A tryptophan on a β-strand sits at the heart of this site on a CENP-V/GFA domain-containing protein from Gammaproteobacteria. Facing it is a helical minibinder of 69 residues. All structures and binding changes here come from computational prediction, not laboratory measurement.

The target sequence is MIKMDFFTGSCLCGNVSITINGPIEHVIHCHCRMCQKSHGSSYASFGLVRKENITIRANDSISSYRSSISVTRSFCRKCGSNIEWNDNSNYNSKYRSFSLGLLDSEFSPSSEEHIFMTEHPLWDKSSD

The binder starts as MTEKELFAEFLREYYKNVAENSSNPAIMFTAAMHIEYAEHSVGRMSDEELEELKKEYPKEYKEFLKRRQ

Modelled complex:
Amino acid sequence: MIKMDFFTGSCLCGNVSITINGPIEHVIHCHCRMCQKSHGSSYASFGLVRKENITIRANDSISSYRSSISVTRSFCRKCGSNIEWNDNSNYNSKYRSFSLGLLDSEFSPSSEEHIFMTEHPLWDKSSD
Amino acid sequence: MTEKELFAEFLREYYKNVAENSSNPAIMFTAAMHIEYAEHSVGRMSDEELEELKKEYPKEYKEFLKRRQ
């Protein structure tokens, strides 16, 4: 029997919701200074899903910050929850990267990695 | 690491990870994050800092400009 992957998530205030019909193929934990600043944490966790498998409903609640020429970072303008990291490269032609903390469903990743570990802040010793 | 040192390291990592032959989305995401960081760093630099970057890391800066074409 083939198990169908299905996940739901929402921002803190509930105005943004996501539905994922398919696998979350990879999890990436990014420790760079931009992710620290944008997410208010020692790192940000992203779920990588195929574009056709994720639906985002926002009720006009999403704002974006253009962090570079190629990338925007979206968030709920009412509660601040980070929603997506969006790049206009070949990557975005097939995949989306959503903030993993939005998930309301239980999820155990089969593939994950940490990047930019040299940027990990000294005040968070949990990754020692 | 200074902003200039991080720029240079991330450009080198980008080229190591750029994979016309890779179908792995984690590798492509990581490569795009390296470029985001480099673009963000340059966008925050003063004219003086940018001239120092060009002087100290000319090869990396030249490759960065090629990426943006």

That tryptophan is the target's Trp85, and the binder's second helix lies across it. Each step edits the parent sequence, meaning the best binder so far.

What does p.Ala32Leu do in the second helix?

It comes out far ahead in the prediction. Alanine touches only the target's Trp85, whereas leucine also reaches its Asp87 and Tyr91, probably covering surface that a methyl group leaves open. Nearby, binder Tyr37 gains contact with target Phe116 and Glu119. Leu32 joins the parent sequence.

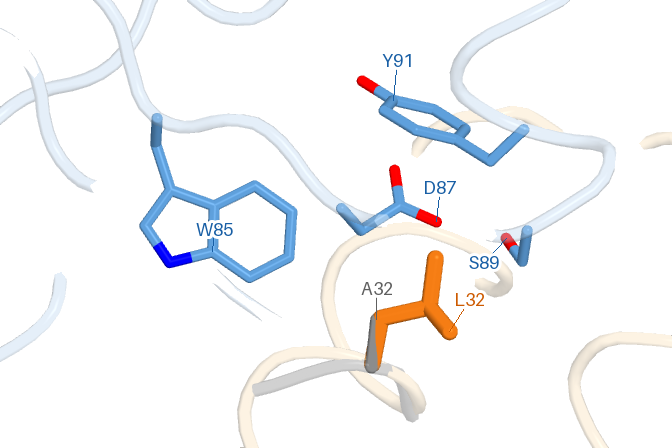
The p.Ala32Leu edit, with the old side chain gray, the new one orange, and target Trp85, Asp87, Ser89 and Tyr91 blue. These views use one predicted model apiece and draw its polar contacts as dashes; the description keeps to bonds found in a majority of the models.

Does p.Glu20Gln, in the first helix, make a difference?

Predicted affinity is about the same. Neither side chain keeps contact with the target, which may be why removing the charge matters little. The edit is not kept.

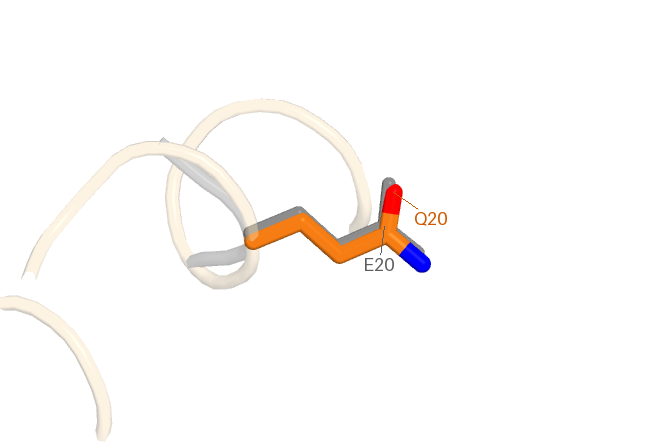
The p.Glu20Gln edit, with no target residue close enough to draw.

How does p.Ala19Glu fare with p.Glu56Lys?

The pair comes out behind in the prediction and is dropped. In the binder's third helix, Glu56 rests against target Phe116 and hydrogen-bonds to target Thr118, while lysine here does neither. Binder position 19, in the first helix, has no lasting contact before or after. This step cannot separate the two effects.

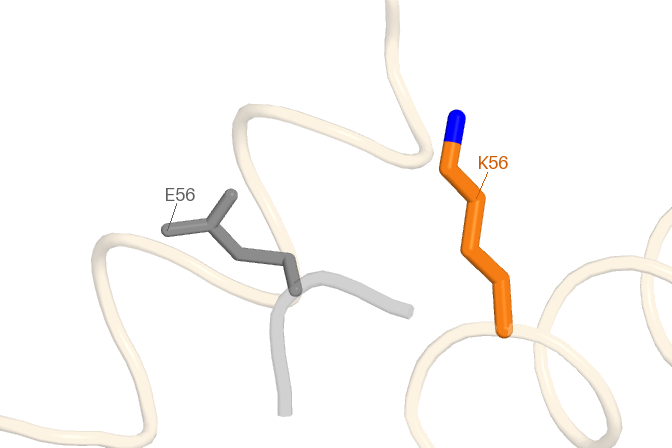
The p.Glu56Lys edit, with the old binder laid onto the new pose and no target residue near enough to draw.

What about p.Tyr37His with p.Glu39Asp, both in the second helix?

Predicted affinity is lower, so the parent sequence stands. Histidine keeps the hydrogen bond to target Glu119 but loses contact with target Cys32. Aspartate, one carbon shorter than glutamate, gives up hydrogen bonds to the target's Ser68, Ser70 and the backbone of Ile69 and Ser70. Shorter reach at either position could be responsible.

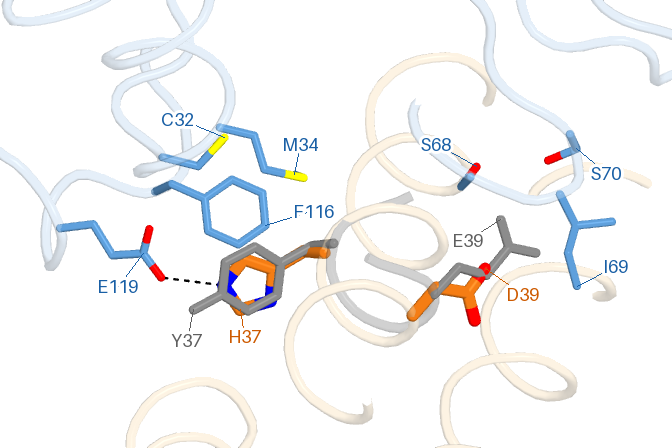
The p.Tyr37His and p.Glu39Asp edits, with target Cys32, Met34, Ser68, Ile69, Ser70, Phe116 and Glu119.

What happens with p.Asn24Gln and p.Leu32Phe?

This design falls far behind in the prediction and is set aside. Binder loop residue 24 loses a faint touch on target His26. Phenylalanine meets the same three target residues as leucine, but binder Glu56 loses its contacts. The rigid ring may shift how the binder sits, though the loop edit could also contribute.

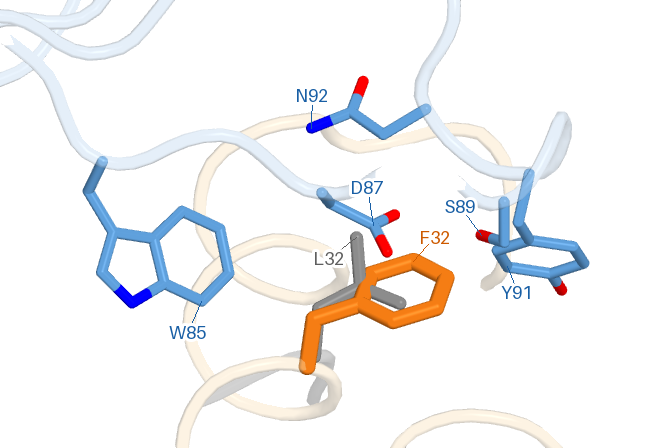
The p.Leu32Phe edit beside target Trp85, Asp87, Ser89, Tyr91 and Asn92.

How does p.Tyr37Ser compare?

It lowers predicted affinity. Tyrosine lies against the target's Cys32, Met34, Phe116 and Glu119, hydrogen-bonding to the last, while serine only grazes Met34 and Phe116. A hydroxyl seems insufficient without the ring that carries it across the gap, and Tyr37 stays.

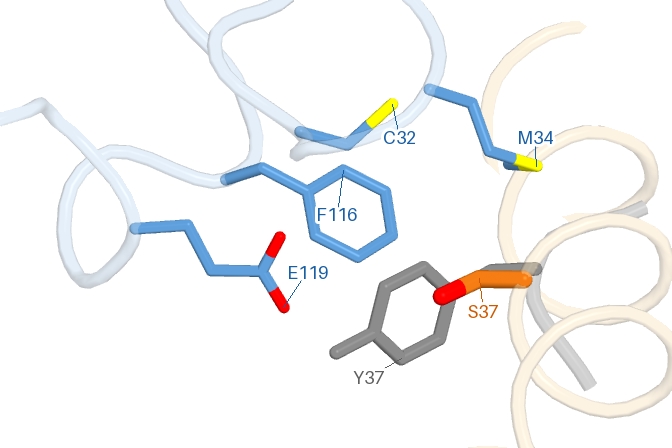
The p.Tyr37Ser edit beside target Cys32, Met34, Phe116 and Glu119.

And p.Tyr57Asn, in the loop after the third helix?

It comes out behind in the prediction and is not adopted. A glancing contact with target Phe116 disappears, yet binder Glu52, Lys55 and Glu56 all gain contacts. These changes do not readily explain the result.

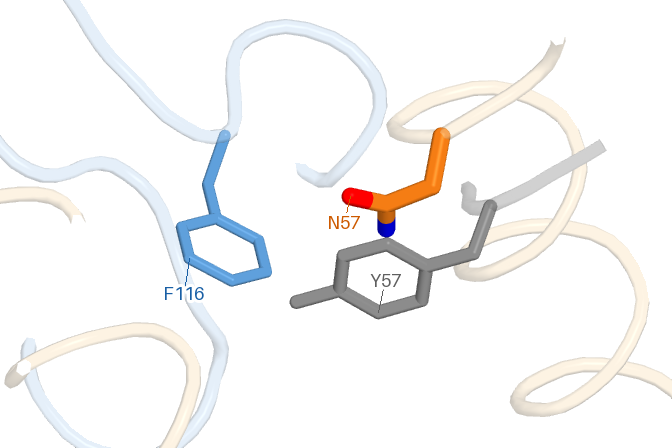
The p.Tyr57Asn edit near target Phe116.

What follows from p.Phe29Ala with p.Glu56Tyr?

Predicted affinity is much lower, and both are discarded. Binder Phe29, in the second helix, nestles among the target's Ile28, Phe46, Leu48, Trp85, Tyr91 and Ser97, of which alanine reaches only Leu48. Emptying this largely hydrophobic pocket is a likely cost, although binder position 56 also loses its contacts.

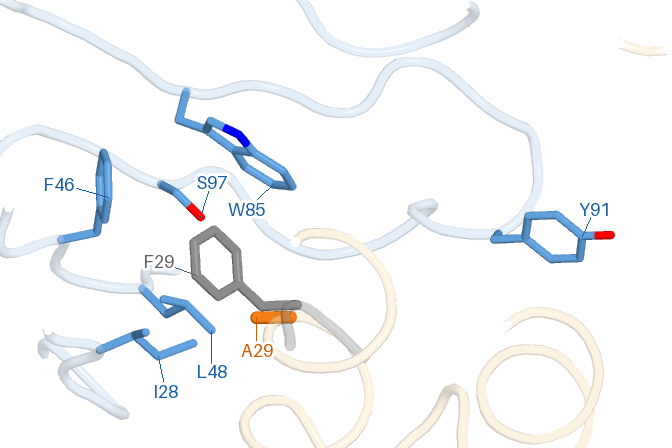
The p.Phe29Ala edit among target Ile28, Phe46, Leu48, Trp85, Tyr91 and Ser97.

What if the edits are p.Phe29Trp and p.Glu56Ile?

The prediction puts this pair far behind too, leaving the parent sequence unchanged. Tryptophan hydrogen-bonds to target Ser97 but loses target Phe46 and Tyr91, and isoleucine finds no stable partner. The pocket may suit phenylalanine's shape better than a larger ring, but neither edit is tested alone.

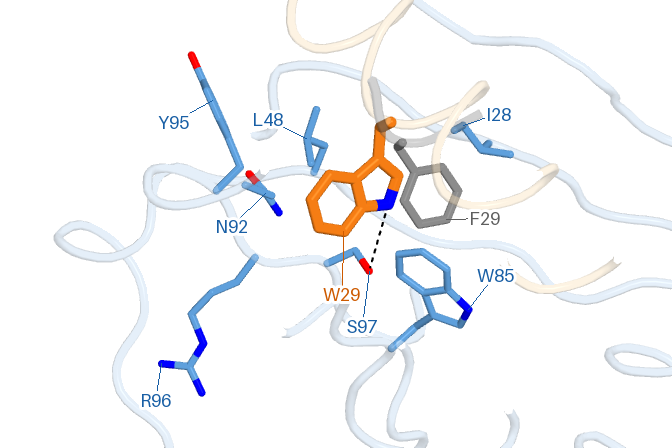
The p.Phe29Trp edit with target residues including Ile28, Leu48, Trp85, Arg96 and Ser97.

Where does p.Ala26Glu, early in the second helix, leave the design?

It lands far behind in the prediction, so alanine stays. Both side chains touch target His26, but binder Leu32 loses target Asp87, and binder Glu39 loses its bond to the backbone of target Ile69. A long, charged residue beside the hydrophobic pocket may unsettle the whole helix.

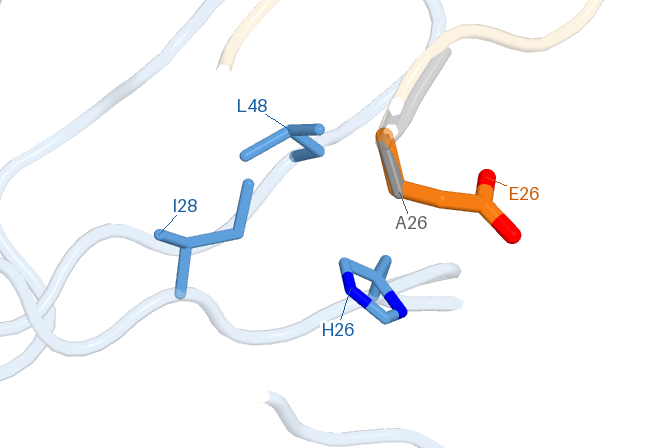
The p.Ala26Glu edit beside target His26, Ile28 and Leu48.

What do p.Glu56Lys and p.Tyr57Asn do together?

Predicted affinity is higher, and both enter the parent sequence. Lysine keeps the hydrogen bond to target Thr118, while neither new residue holds contact with target Phe116. The contacts do not explain the gain. Since p.Tyr57Asn alone comes out behind, its effect appears to depend on its neighbor.

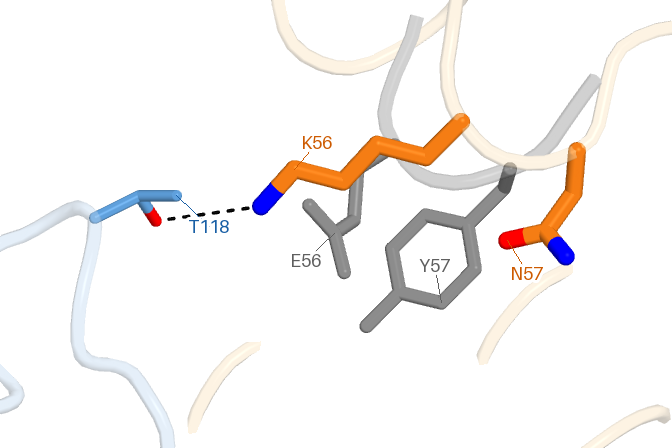
The p.Glu56Lys and p.Tyr57Asn edits near target Thr118, with the old binder laid onto the new pose.

How does this parent sequence respond to p.Leu32Ala and p.Tyr37Ala?

Its predicted affinity drops steeply, and neither edit is kept. Binder position 32 loses target Asp87 and Tyr91, and position 37 merely brushes target Met34. Both losses probably count, as earlier single edits favor the larger residue at each position.

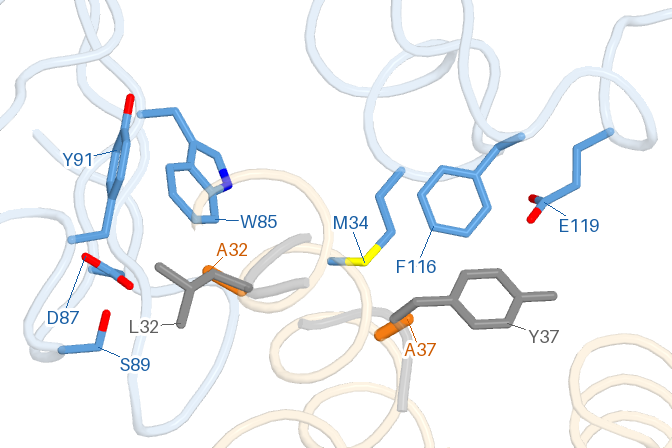
The p.Leu32Ala and p.Tyr37Ala edits with target residues including Met34, Trp85, Asp87, Tyr91, Phe116 and Glu119.

What comes of p.His40Asn, further along the second helix?

It comes out about level in the prediction. Like histidine, asparagine touches target Met34 and hydrogen-bonds to the backbone of target Ser67, suggesting that the ring is dispensable. The parent sequence retains histidine.

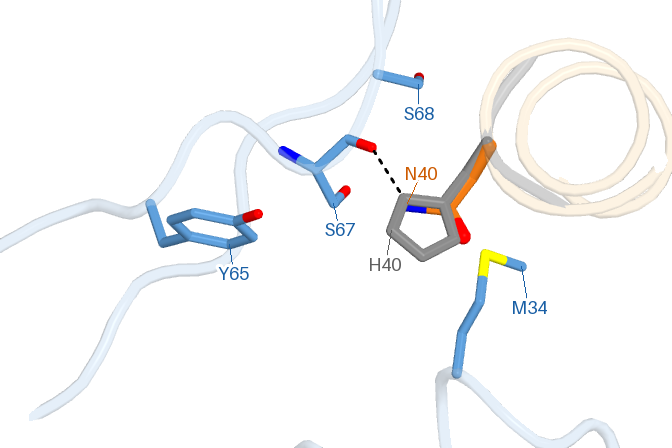
The p.His40Asn edit beside target Met34, Tyr65, Ser67 and Ser68.

How does p.Tyr37Ser fare in the current parent sequence?

Predicted affinity is again lower, and tyrosine remains. Serine touches target Phe116 but loses target Met34 and Glu119, supporting the idea that this position needs both bulk and reach.

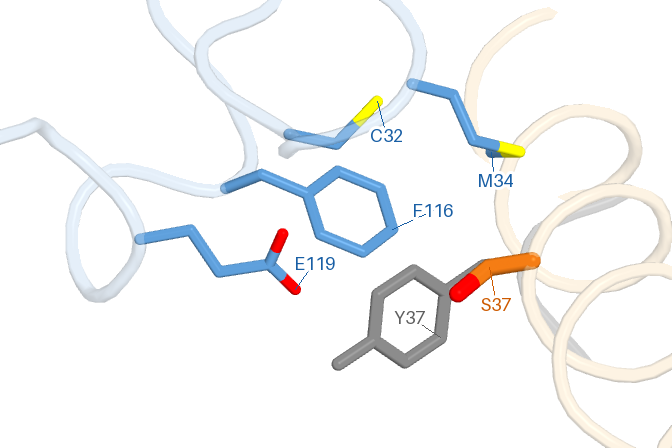
The p.Tyr37Ser edit with target Cys32, Met34, Phe116 and Glu119.

What does p.Glu39Asp do on its own?

It comes out far behind in the prediction and is rejected. Aspartate still touches target Ser68, but all of glutamate's hydrogen bonds to the target's Ser68 to Ser70 stretch vanish. Because the charge is unchanged, side-chain length is the likely cause.

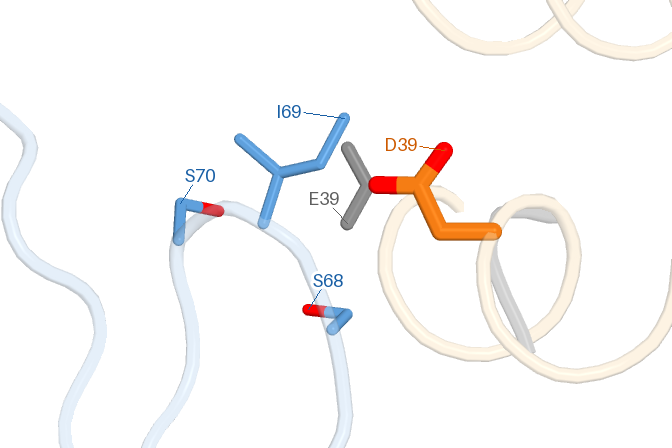
The p.Glu39Asp edit beside target Ser68, Ile69 and Ser70.

And p.Ala19Glu by itself?

Predicted affinity is much lower, so alanine is retained. Glutamate adds a hydrogen bond to the backbone of target Tyr91, but binder Met33 loses target Cys35 and Phe46, and binder Glu39 loses its backbone bond to target Ile69. The new contact may come at the expense of the second helix's fit.

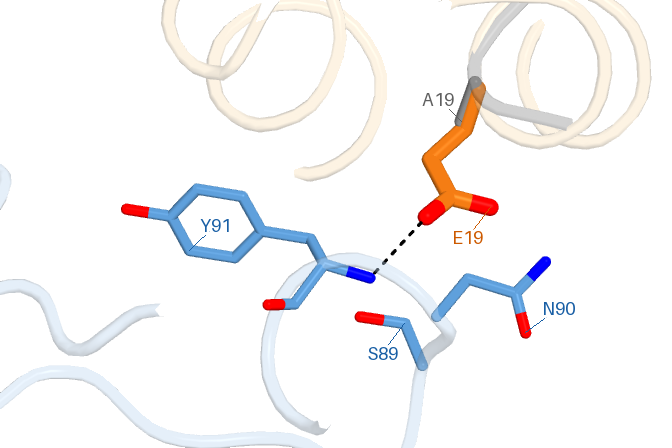
The p.Ala19Glu edit beside target Ser89, Asn90 and Tyr91.

Which design is best overall?

The one carrying p.Ala32Leu, p.Glu56Lys and p.Tyr57Asn, which finishes far ahead of the start in the prediction, with a confidently modelled interface.

Its sequence is MTEKELFAEFLREYYKNVAENSSNPAIMFTALMHIEYAEHSVGRMSDEELEELKKKNPKEYKEFLKRRQ

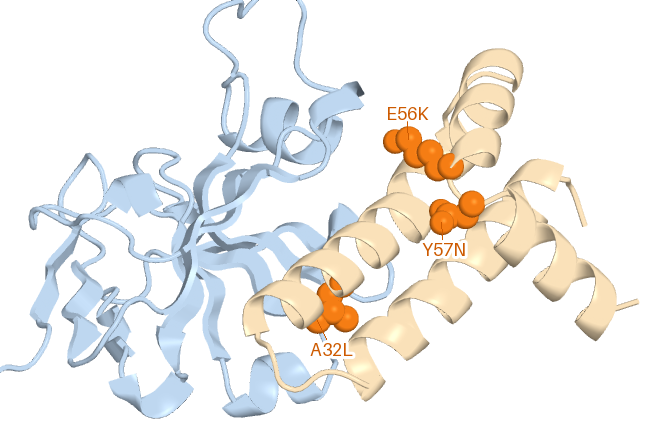
The final complex, with the target pale blue, the binder pale orange and side chains that differ from the start as orange spheres.

What does this target want from a binder?

The predictions favor a helix with a fitted hydrophobic face around target Trp85. On the binder, that means phenylalanine in the pocket at 29, leucine at 32, and tyrosine at 37 to span target Met34, Phe116 and Glu119. Position 39 needs glutamate's reach to bond with target Ser68 to Ser70, while 40 accepts histidine or asparagine. Binder Met33 and Glu36, the latter salt-bridged to target Arg73, also carry the modelled interface but are never varied. Binder Lys56 and Asn57 are favored as a pair.

The predictions argue against shortening binder residues 32, 37 or 39, and against replacing alanine with glutamate at 19 or 26. Alanine or tryptophan at 29 and phenylalanine at 32 also look unfavorable, though that evidence comes only from paired edits.